The target is ADP-ribosyl-(dinitrogen reductase) hydrolase: MAQSATPNLQISPSVQQKLAGKKPPVKQDEILQCFANREGKFLLDTREDHKSDPPTRWFIAETNFGRKLKIAFIPRGAVVTIRTAYDPNDDELRIYNKHGMQTN

The starting binder is a nanobody, numbered sequentially along its chain: EVQLVESGGGLVQPGRSLTLSCAASGFTVSGDTMGWYRQAPGKQRELVALIMDRVPMYADSVKGRFTISRDNAKNSIYLQMNSLRPEDTALYYCAKRNENSTGPTGLERRYWGQGTQVTVSS

Computed backbone of the complex, before any changes:
């Protein structure tokens, strides 16, 4: 049945289980909120930009309740596949503030 | 000045369809991430759908029934709502991020329209 449309934001069952195991767990609605709340750019994973097609991209943003998450994903056309999502450490926050939050 | 004006709400029977519109001014919708939110009485405002770089994304509660779209020529976004249910009854808002806001949460850091009421009732 085609009534269950293919999701534009895809999270595989194995990734869903991984996200549920985070402390605290990361829910799909939190990932959606982070895309909606994004203030900075999508960055490329520099270690993967020579090895994957399309490259993995990532960003840091807040949920609607102030939780900061790093979201790593692969874009393909109108589809986004989630690789992982988790609470970033201080180094990841510093990198994103330096490279992802530039306004020109 | 950023302004968002929602329209298209109304009273409809369950199972019917309705299209909401959001006319934007003071910014270009094509260069921004836009979202539809809804708030039922006594509940928190919840994200329903967003469109980002031509990628529409949906809350699980509306997936397969609602479609967000963008018309760059009219500087507008839309929400096509099919197979409406009584639980879809809410005040519907369009929103974009307010880059100049310093509020503590993402919801507080948005520009909001006035909302348009959708009531699904027999």
């Amino acid at each position: 049945m085609a009534q269950s449309a293919t999701p534009n934001l895809q999270i595989s069952p194995s990734v869903q289980q991984k996200l549920a195991g985070k402390k605290p767990p990361v829910k799909q609605d939190e990932i959606l909120q982070c895309f909606a709340n994004r203030e900075g750019k999508f960055l490329l994973d520099t270690r993967e930009d020579h090895k994957s097609d399309p490259p993995t991209r990532w960003f840091i943003a807040e949920t609607n309740f102030g939780r900061k998450l790093k979201i790593a994903f692969i874009p393909r056309g109108a589809v986004v596949t989630i690789r992982t999502a988790y609470d970033p450490n201080d180094d990841e926050l510093r990198i994103y503030n330096k490279h992802g939050m530039q306004t020109n | 000045e950023v302004q968002l004006v929602e329209s298209g709400g109304g009273l409809v029977q369950p199972g019917r369809s309705l299209t909401l519109s959001c006319a934007a001014s003071g910014f270009t919708v094509s260069g921004d991430t836009m979202g539809w939110y809804r708030q039922a009485p006594g509940k928190q405002r919840e994200l329903v759908a967003l469109i980002m770089d031509r990628v529409p994304m949906y809350a699980d509660s509306v997936k397969g029934r609602f479609t967000i779209s963008r018309d760059n020529a009219k500087n507008s976004i839309y929400l096509q709502m099919n197979s409406l249910r009584p639980e879809d009854t809410a005040l519907y808002y369009c929103a974009k991020r307010n880059e100049n806001s310093t509020g503590p949460t993402g919801l507080e850091r948005r520009y909001w329209g006035q909302g348009t009421q959708v009531t699904v009732s027999s």

All structures and outcomes described here are computed predictions, and none has been tested by experiment.

Round 1 puts aspartate in place of Val55, in the binder's CDR2 loop. As long as this mutation is included, the binder is predicted to fall far short of the starting design. Val55 rests against the target's Ala78 and Val80, and with aspartate the binder can no longer be placed reliably on the target. The likely reason is that a charged group gives up water to sit on these nonpolar side chains and gets nothing in return.

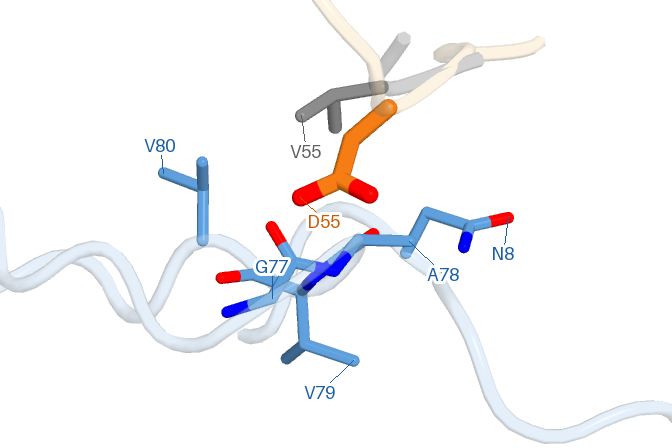
Aspartate in place of Val55, overlaid on the earlier pose near target Ala78 and Val80, with the old side chain gray, the new one orange and target residues blue. Only one of the repeated predictions is pictured each time, with dashes for its possible hydrogen bonds; the text goes by what most predictions agree on, which may be fewer bonds.

In round 2, it is through tryptophan in place of Leu50, also in CDR2, that the binder is modified, and its predicted affinity falls sharply. Leu50 fits against Leu32, Phe35 and Ala36 on a helical stretch of the target, whereas the variant has no dependable binding pose. Tryptophan is hydrophobic too, but its double ring is probably too large for this space.

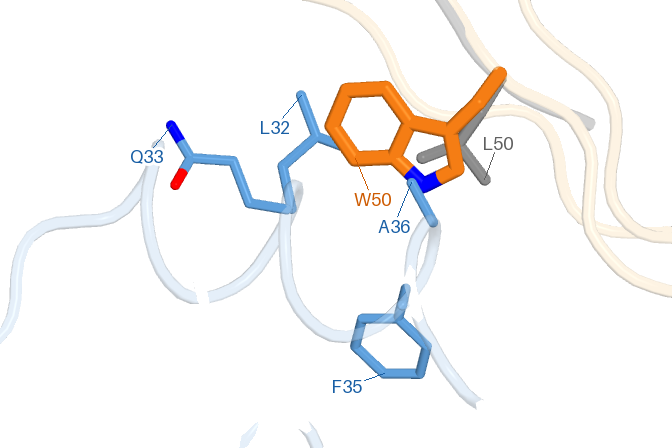
Tryptophan in place of Leu50, overlaid on the earlier pose beside target Leu32, Gln33, Phe35 and Ala36.

In round 3, proline in place of Gly106, in CDR3, renders the binder far more potent in its predicted binding. The glycine only grazes the target's Asn37, Thr63 and Asn64, while the proline ring packs against Asn37 and Glu62. Proline adds contact surface and also restricts the backbone, so it may help hold the loop in its bound shape. This variant becomes the best design so far.

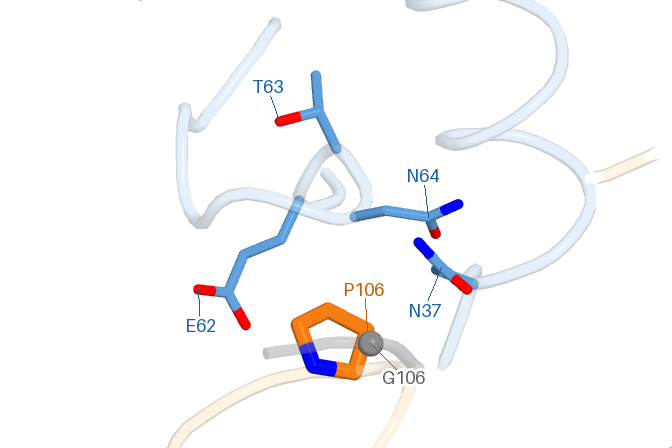
Proline in place of Gly106, with target Asn37, Glu62, Thr63 and Asn64.

Round 4 combines serine in place of Val55 and leucine in place of Pro56 in CDR2 with asparagine in place of Thr105 and aspartate in place of Pro106 in CDR3. As long as these are included, the binder is expected to underperform the best design so far by a wide margin. Beforehand, Val55 touches target Ala78, Pro56 touches target Asn8, and Pro106 touches target Asn37 and Glu62, while Thr105 has no stable partner. Afterward, no convincing complex forms. An aspartate near Glu62 could be repelled, but the four mutations cannot be judged separately.

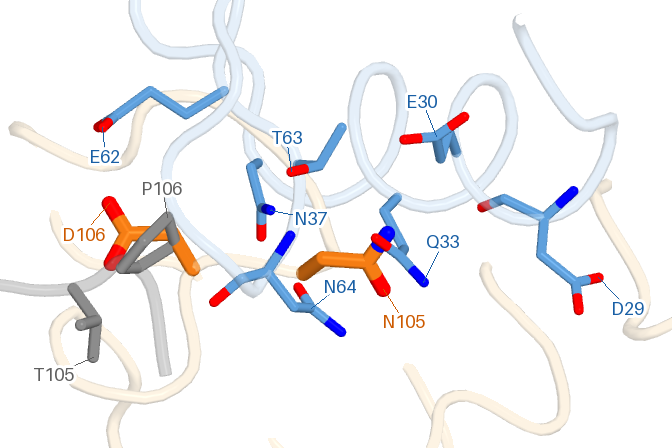
Aspartate in place of Pro106 and asparagine in place of Thr105, overlaid on the earlier pose near target Gln33, Asn37 and Glu62.

Round 5 modifies the binder through asparagine in place of Thr33, in CDR1, and its computed affinity falls. Either side chain only brushes the target's Phe35, Ala36 and Arg38, so the local contacts do not explain the drop. Elsewhere, the binder's framework residue Leu47 loses contact with target Gln33, which may reflect a small shift in how the nanobody sits.

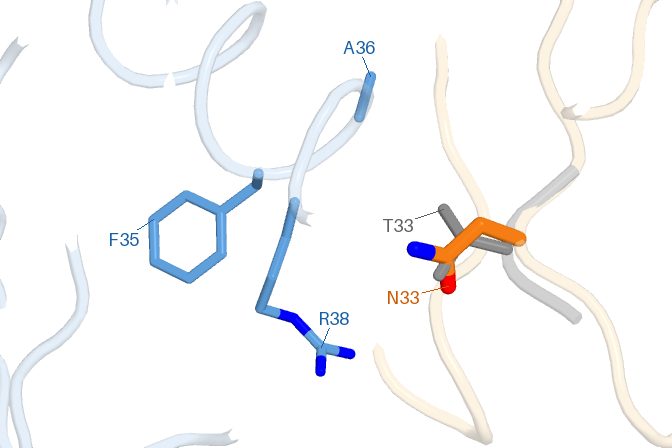
Asparagine in place of Thr33, with target Phe35, Ala36 and Arg38.

In round 6, glycine in place of both Pro56 and Pro106 renders the binder less potent in its modelled binding. Where Pro56 leans on target Asn8, Gly56 forms backbone hydrogen bonds with target Thr6 and Asn8, and the binder's Ile51, Val55 and Tyr58 gain contacts with target Ala5, Val80 and Pro7, respectively. However, Gly106 gives up the packing on target Asn37 and Glu62, and binder Leu47 parts from target Gln33. Given round 3, losing Pro106 probably outweighs the gains in CDR2.

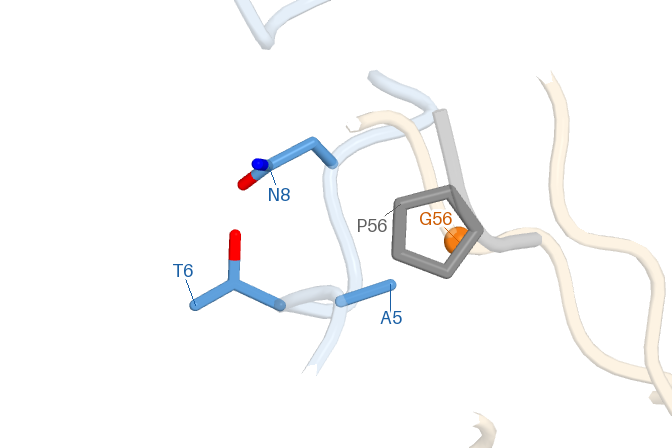
Glycine in place of Pro56, with target Ala5, Thr6 and Asn8.

Round 7 puts glycine in place of Asp53 in CDR2 and proline in place of Glu99 in CDR3. As long as this pair is included, the binder is predicted to outbind the best design so far. Neither position holds a steady contact before or after, although the binder's Val55 picks up target Val80. The benefit may be indirect, arising from loop shape or the removal of two negative charges, and cannot be assigned to either mutation. Both are carried forward alongside Pro106.

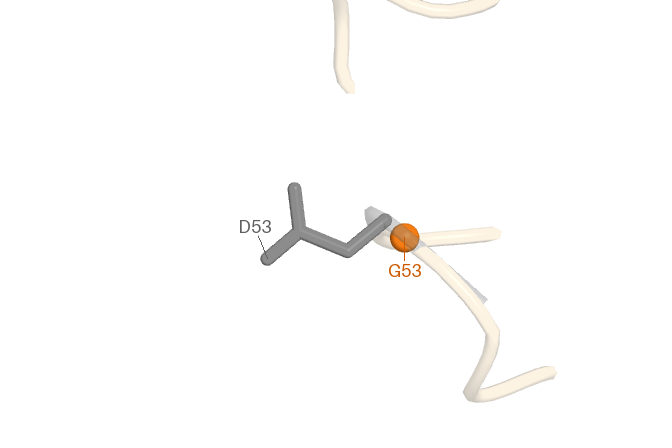
Glycine in place of Asp53, with no target residue near enough to be drawn.

In round 8, the binder is modified through threonine in place of Val29 in CDR1 and, in CDR3, serine in place of Asn100, tyrosine in place of Arg109 and lysine in place of Arg110. Its predicted affinity falls steeply. Val29 and Asn100 have no regular partners, but Arg109 forms salt bridges with target Glu39 and Glu62, and Arg110 hydrogen-bonds to target Asn37 and the backbone of Ala36. Losing the salt bridges is a plausible cause, though the variant yields no trustworthy pose to inspect.

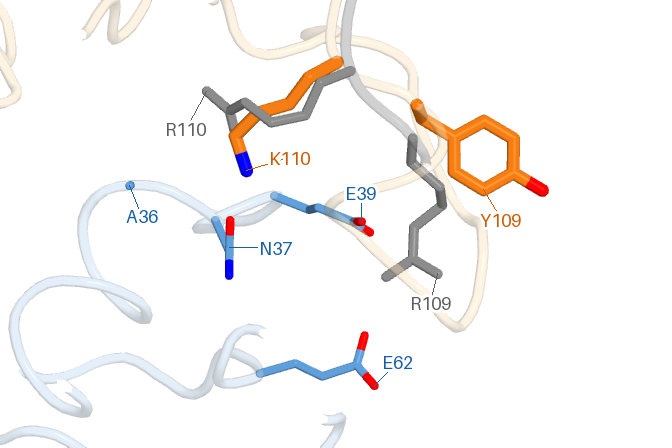
Tyrosine in place of Arg109 and lysine in place of Arg110, overlaid on the earlier pose near target Ala36, Asn37, Glu39 and Glu62.

In round 9, phenylalanine in place of Thr33 renders the binder much less potent in its predicted binding. The ring packs against target Arg38, where threonine only skims Phe35, Ala36 and Arg38, and binder Leu47 again loses target Gln33. Together with round 5, this suggests that side chains larger than threonine, polar or not, disturb the fit here. A new contact does not always signal an improvement.

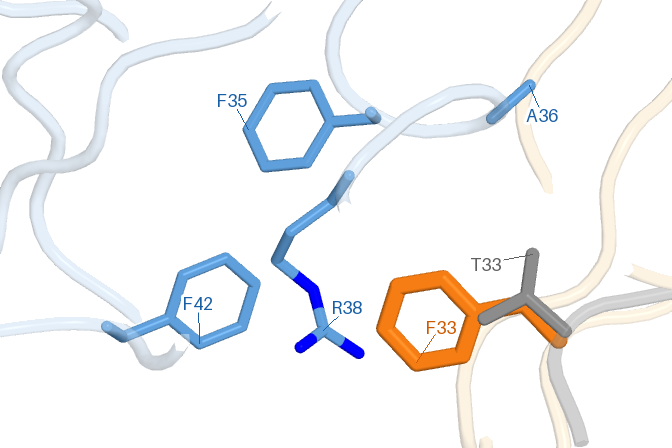
Phenylalanine in place of Thr33, with target Phe35, Ala36, Arg38 and Phe42.

Round 10 puts leucine in place of Arg97 and serine in place of Pro106, both in CDR3. As long as they are included, the binder is expected to underperform the best design so far. Position 97 trades target Glu39 for Ala36, and position 106 keeps target Asn37 but loses Glu62. Binder Pro99 now reaches target Glu39, yet the binder's Leu47 and Leu107 lose target Gln33 and Asn64, respectively, and its Arg109 loses the salt bridge to Glu62. The pair seems to loosen the grip of CDR3 beyond the mutated sites.

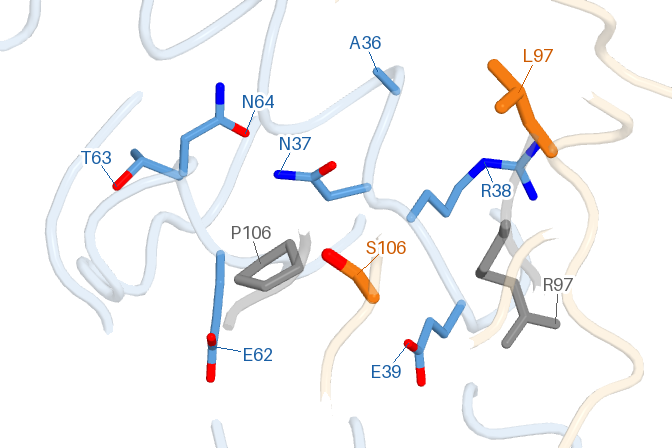
Serine in place of Pro106 and leucine in place of Arg97, with target Ala36, Asn37, Glu39 and Glu62.

In round 11, it is through asparagine in place of both Pro106 and Arg110 that the binder is modified, and its computed affinity holds steady. Asn106 still packs against target Asn37 and makes hydrogen bonds to Glu62 and the backbone of Thr63. Asn110 loses the arginine's bonds to target Ala36 and Asn37, and binder Leu47 slips off Ala36, but binder Arg97 gains contacts with Asn37 and a salt bridge to target Glu39. Gains and losses appear to cancel, and the pair is not kept.

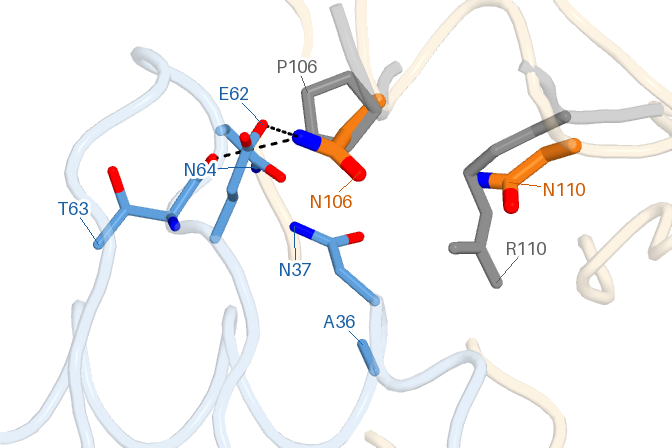
Asparagine in place of Pro106 and Arg110, with target Ala36, Asn37, Glu62 and Thr63.

In round 12, asparagine in place of Arg97 and histidine in place of Arg109 render the binder far less potent in its modelled binding. Asn97 exchanges contact with target Glu39 for hydrogen bonds to the backbone of target Ala36 and Arg38. His109, shorter than arginine and mostly uncharged, hardly reaches Glu39 and keeps neither salt bridge. The new hydrogen bonds apparently cannot make up for the loss of positive charge beside the target's two glutamates.

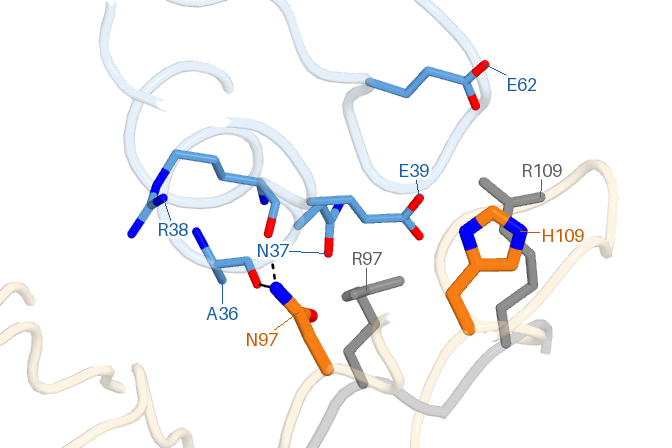
Asparagine in place of Arg97 and histidine in place of Arg109, with target Ala36, Arg38, Glu39 and Glu62.

Round 13 puts glycine in place of Leu50 and tryptophan in place of Tyr58, both in CDR2. With these included, the binder is predicted to trail the best design so far by a long way. Leu50 covers target Leu32, Phe35 and Ala36, while Tyr58 lies at the fringe of target Asn8, Gln28 and Leu32. The variant finds no reliable pose. Glycine probably leaves a hole in the hydrophobic contact, though the tryptophan may also contribute.

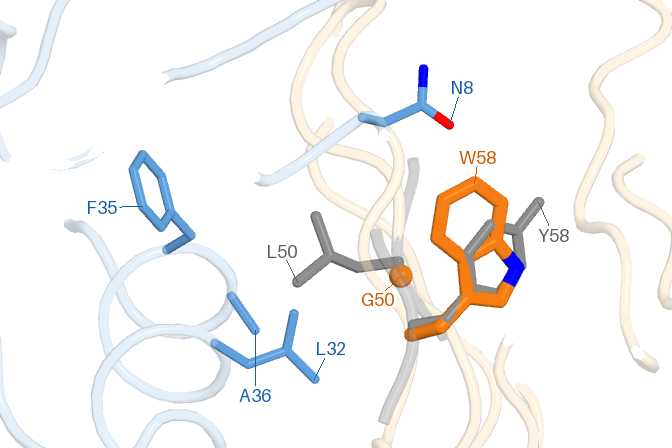
Glycine in place of Leu50 and tryptophan in place of Tyr58, overlaid on the earlier pose near target Asn8, Leu32, Phe35 and Ala36.

Round 14 modifies CDR2 through valine in place of Leu50, lysine in place of Arg54, tyrosine in place of Val55 and tryptophan in place of Met57, and predicted affinity plunges. Arg54 scarcely meets target Ala78, but the other three together cover the target's Leu9, Leu32, Phe35, Ala36, Ala78 and Val80. The variant cannot be positioned with confidence. Their replacements remain largely nonpolar, which suggests that this patch is sensitive to shape as well as chemistry.

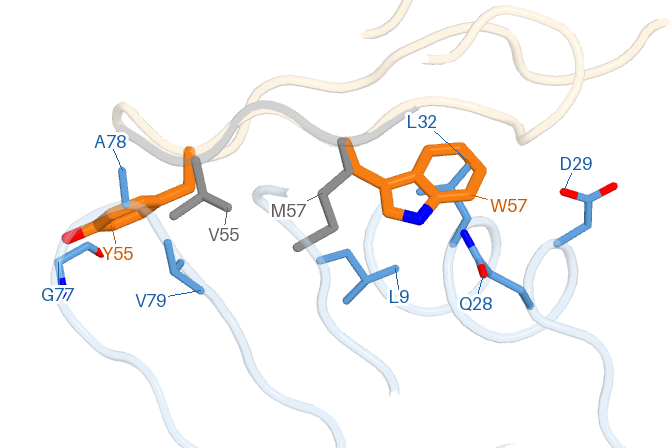
Tryptophan in place of Met57 and tyrosine in place of Val55, overlaid on the earlier pose near target Leu9, Leu32 and Ala78.

In round 15, tryptophan in place of Met57 alone renders the binder far less potent in its predicted binding. Methionine's flexible chain nestles among target Leu9, Leu32, Phe35 and Val80, and with tryptophan no credible complex emerges. A broad, rigid ring presumably cannot fit there. This mutation would be enough to account for round 14, although that does not show the other three to be harmless.

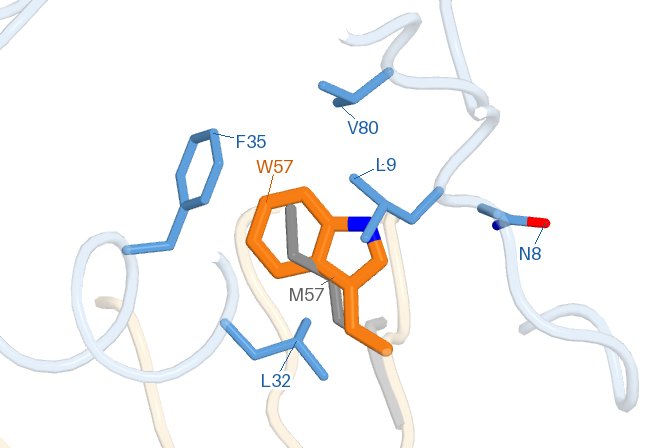
Tryptophan in place of Met57, with target Leu9, Leu32, Phe35 and Val80.

Round 16 puts lysine in place of Arg97 and glutamine in place of Arg110. As long as both are included, the binder is expected to track the best design so far closely. Lys97 stays positive but lies against target Arg38 instead of Glu39, and Gln110 only brushes target Ala36 and Asn37, without the arginine's hydrogen bonds. As in round 11, Arg110 looks replaceable. Neither mutation is carried forward.

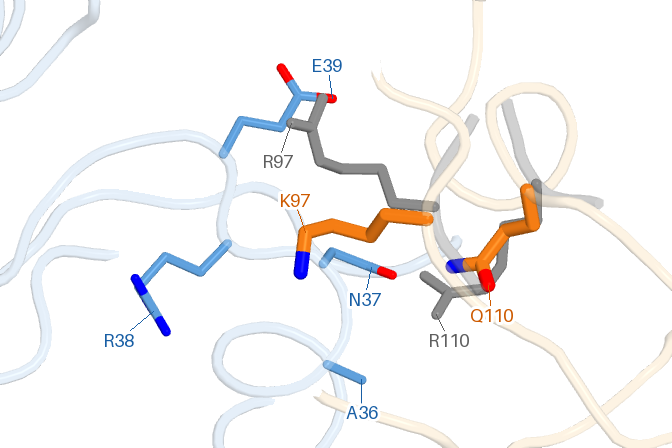
Lysine in place of Arg97 and glutamine in place of Arg110, with target Ala36, Asn37, Arg38 and Glu39.

In round 17, the binder is modified through valine in place of both Pro56 and Tyr58, lysine in place of Ala59 and tyrosine in place of Arg110, and its predicted affinity rises. In CDR2, Val56 packs against target Thr6 and Pro7 and makes a backbone hydrogen bond with Asn8, which proline only rested on. Like the glycine in round 6, valine has the backbone NH that proline lacks. Val58 replaces the tyrosine's glancing contacts with packing on target Pro7, and Lys59 forms a salt bridge with target Asp29, which alanine hardly reached.

In CDR3, Tyr110 keeps the hydrogen bonds to target Ala36 and Asn37 and adds packing on Asn37, as does binder Arg97. The binder's Leu47 loses target Ala36 and its Leu50 loses target Phe35, but the gains seem to outweigh this. No one mutation can take the credit, and all four enter the best design so far.

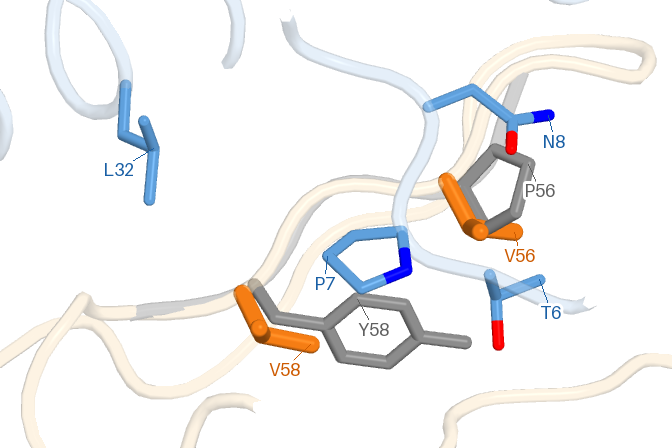
Valine in place of Pro56 and Tyr58, with target Thr6, Pro7, Asn8 and Leu32.

In round 18, leucine in place of Arg54, glutamine in place of Met57, tyrosine in place of Arg109 and arginine in place of Tyr110 render the binder far less potent in its computed binding. No well-defined pose remains. Arg54 is only a marginal neighbor of target Ala78, and arginine at position 110 bonded to target Ala36 and Asn37 in earlier designs, as tyrosine does. The likelier causes are a polar amide among target Leu9, Phe35 and Val80, and the loss of Arg109's salt bridge to target Glu62.

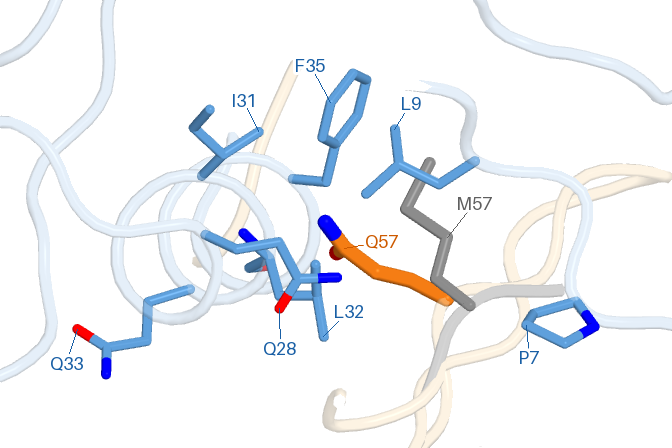
Glutamine in place of Met57, overlaid on the earlier pose near target Leu9, Leu32 and Phe35.

The best design overall comes from round 17 and is predicted to bind far better than the start. It carries Gly53, Val56, Val58, Lys59, Pro99, Pro106 and Tyr110: EVQLVESGGGLVQPGRSLTLSCAASGFTVSGDTMGWYRQAPGKQRELVALIMGRVVMVKDSVKGRFTISRDNAKNSIYLQMNSLRPEDTALYYCAKRNPNSTGPTPLERYYWGQGTQVTVSS

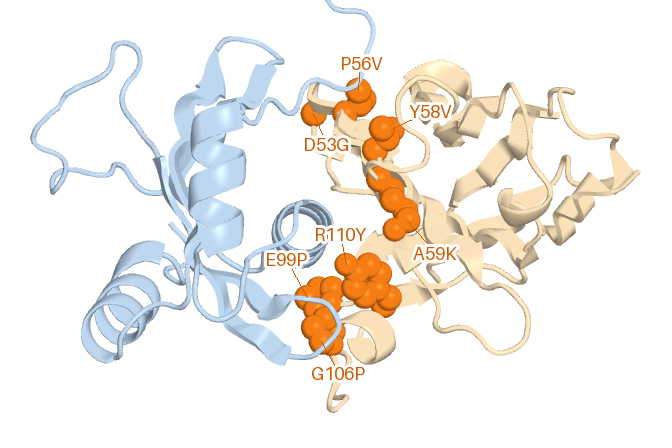
The whole final complex, with the target pale blue, the binder pale orange and the side chains that differ from the start as orange spheres.

Against this target, the predictions favor nonpolar side chains of modest size on the patch formed by its Leu9, Leu32, Phe35, Ala36, Phe42, Ala78 and Val80. The binder supplies these with Leu47, Leu50, Met52, Val55 and Met57. They also favor positive charge facing target Glu39 and Glu62, with arginine at binder position 109 and arginine or lysine at 97. Proline at 106, against target Asn37 and Glu62, is the clearest single gain, though a hydrogen-bonding asparagine may also serve.

Other preferences are supported only in combination. One group is valines at 56 and 58 along the target's Thr6 to Asn8 segment, lysine at 59 opposite target Asp29, and tyrosine at the fairly tolerant position 110. The other is Gly53 with Pro99, away from direct contact. The predictions argue against tryptophan at 50 or 57, aspartate at 55, larger side chains at 33, glycine at 106, and combinations that remove the charge at 109.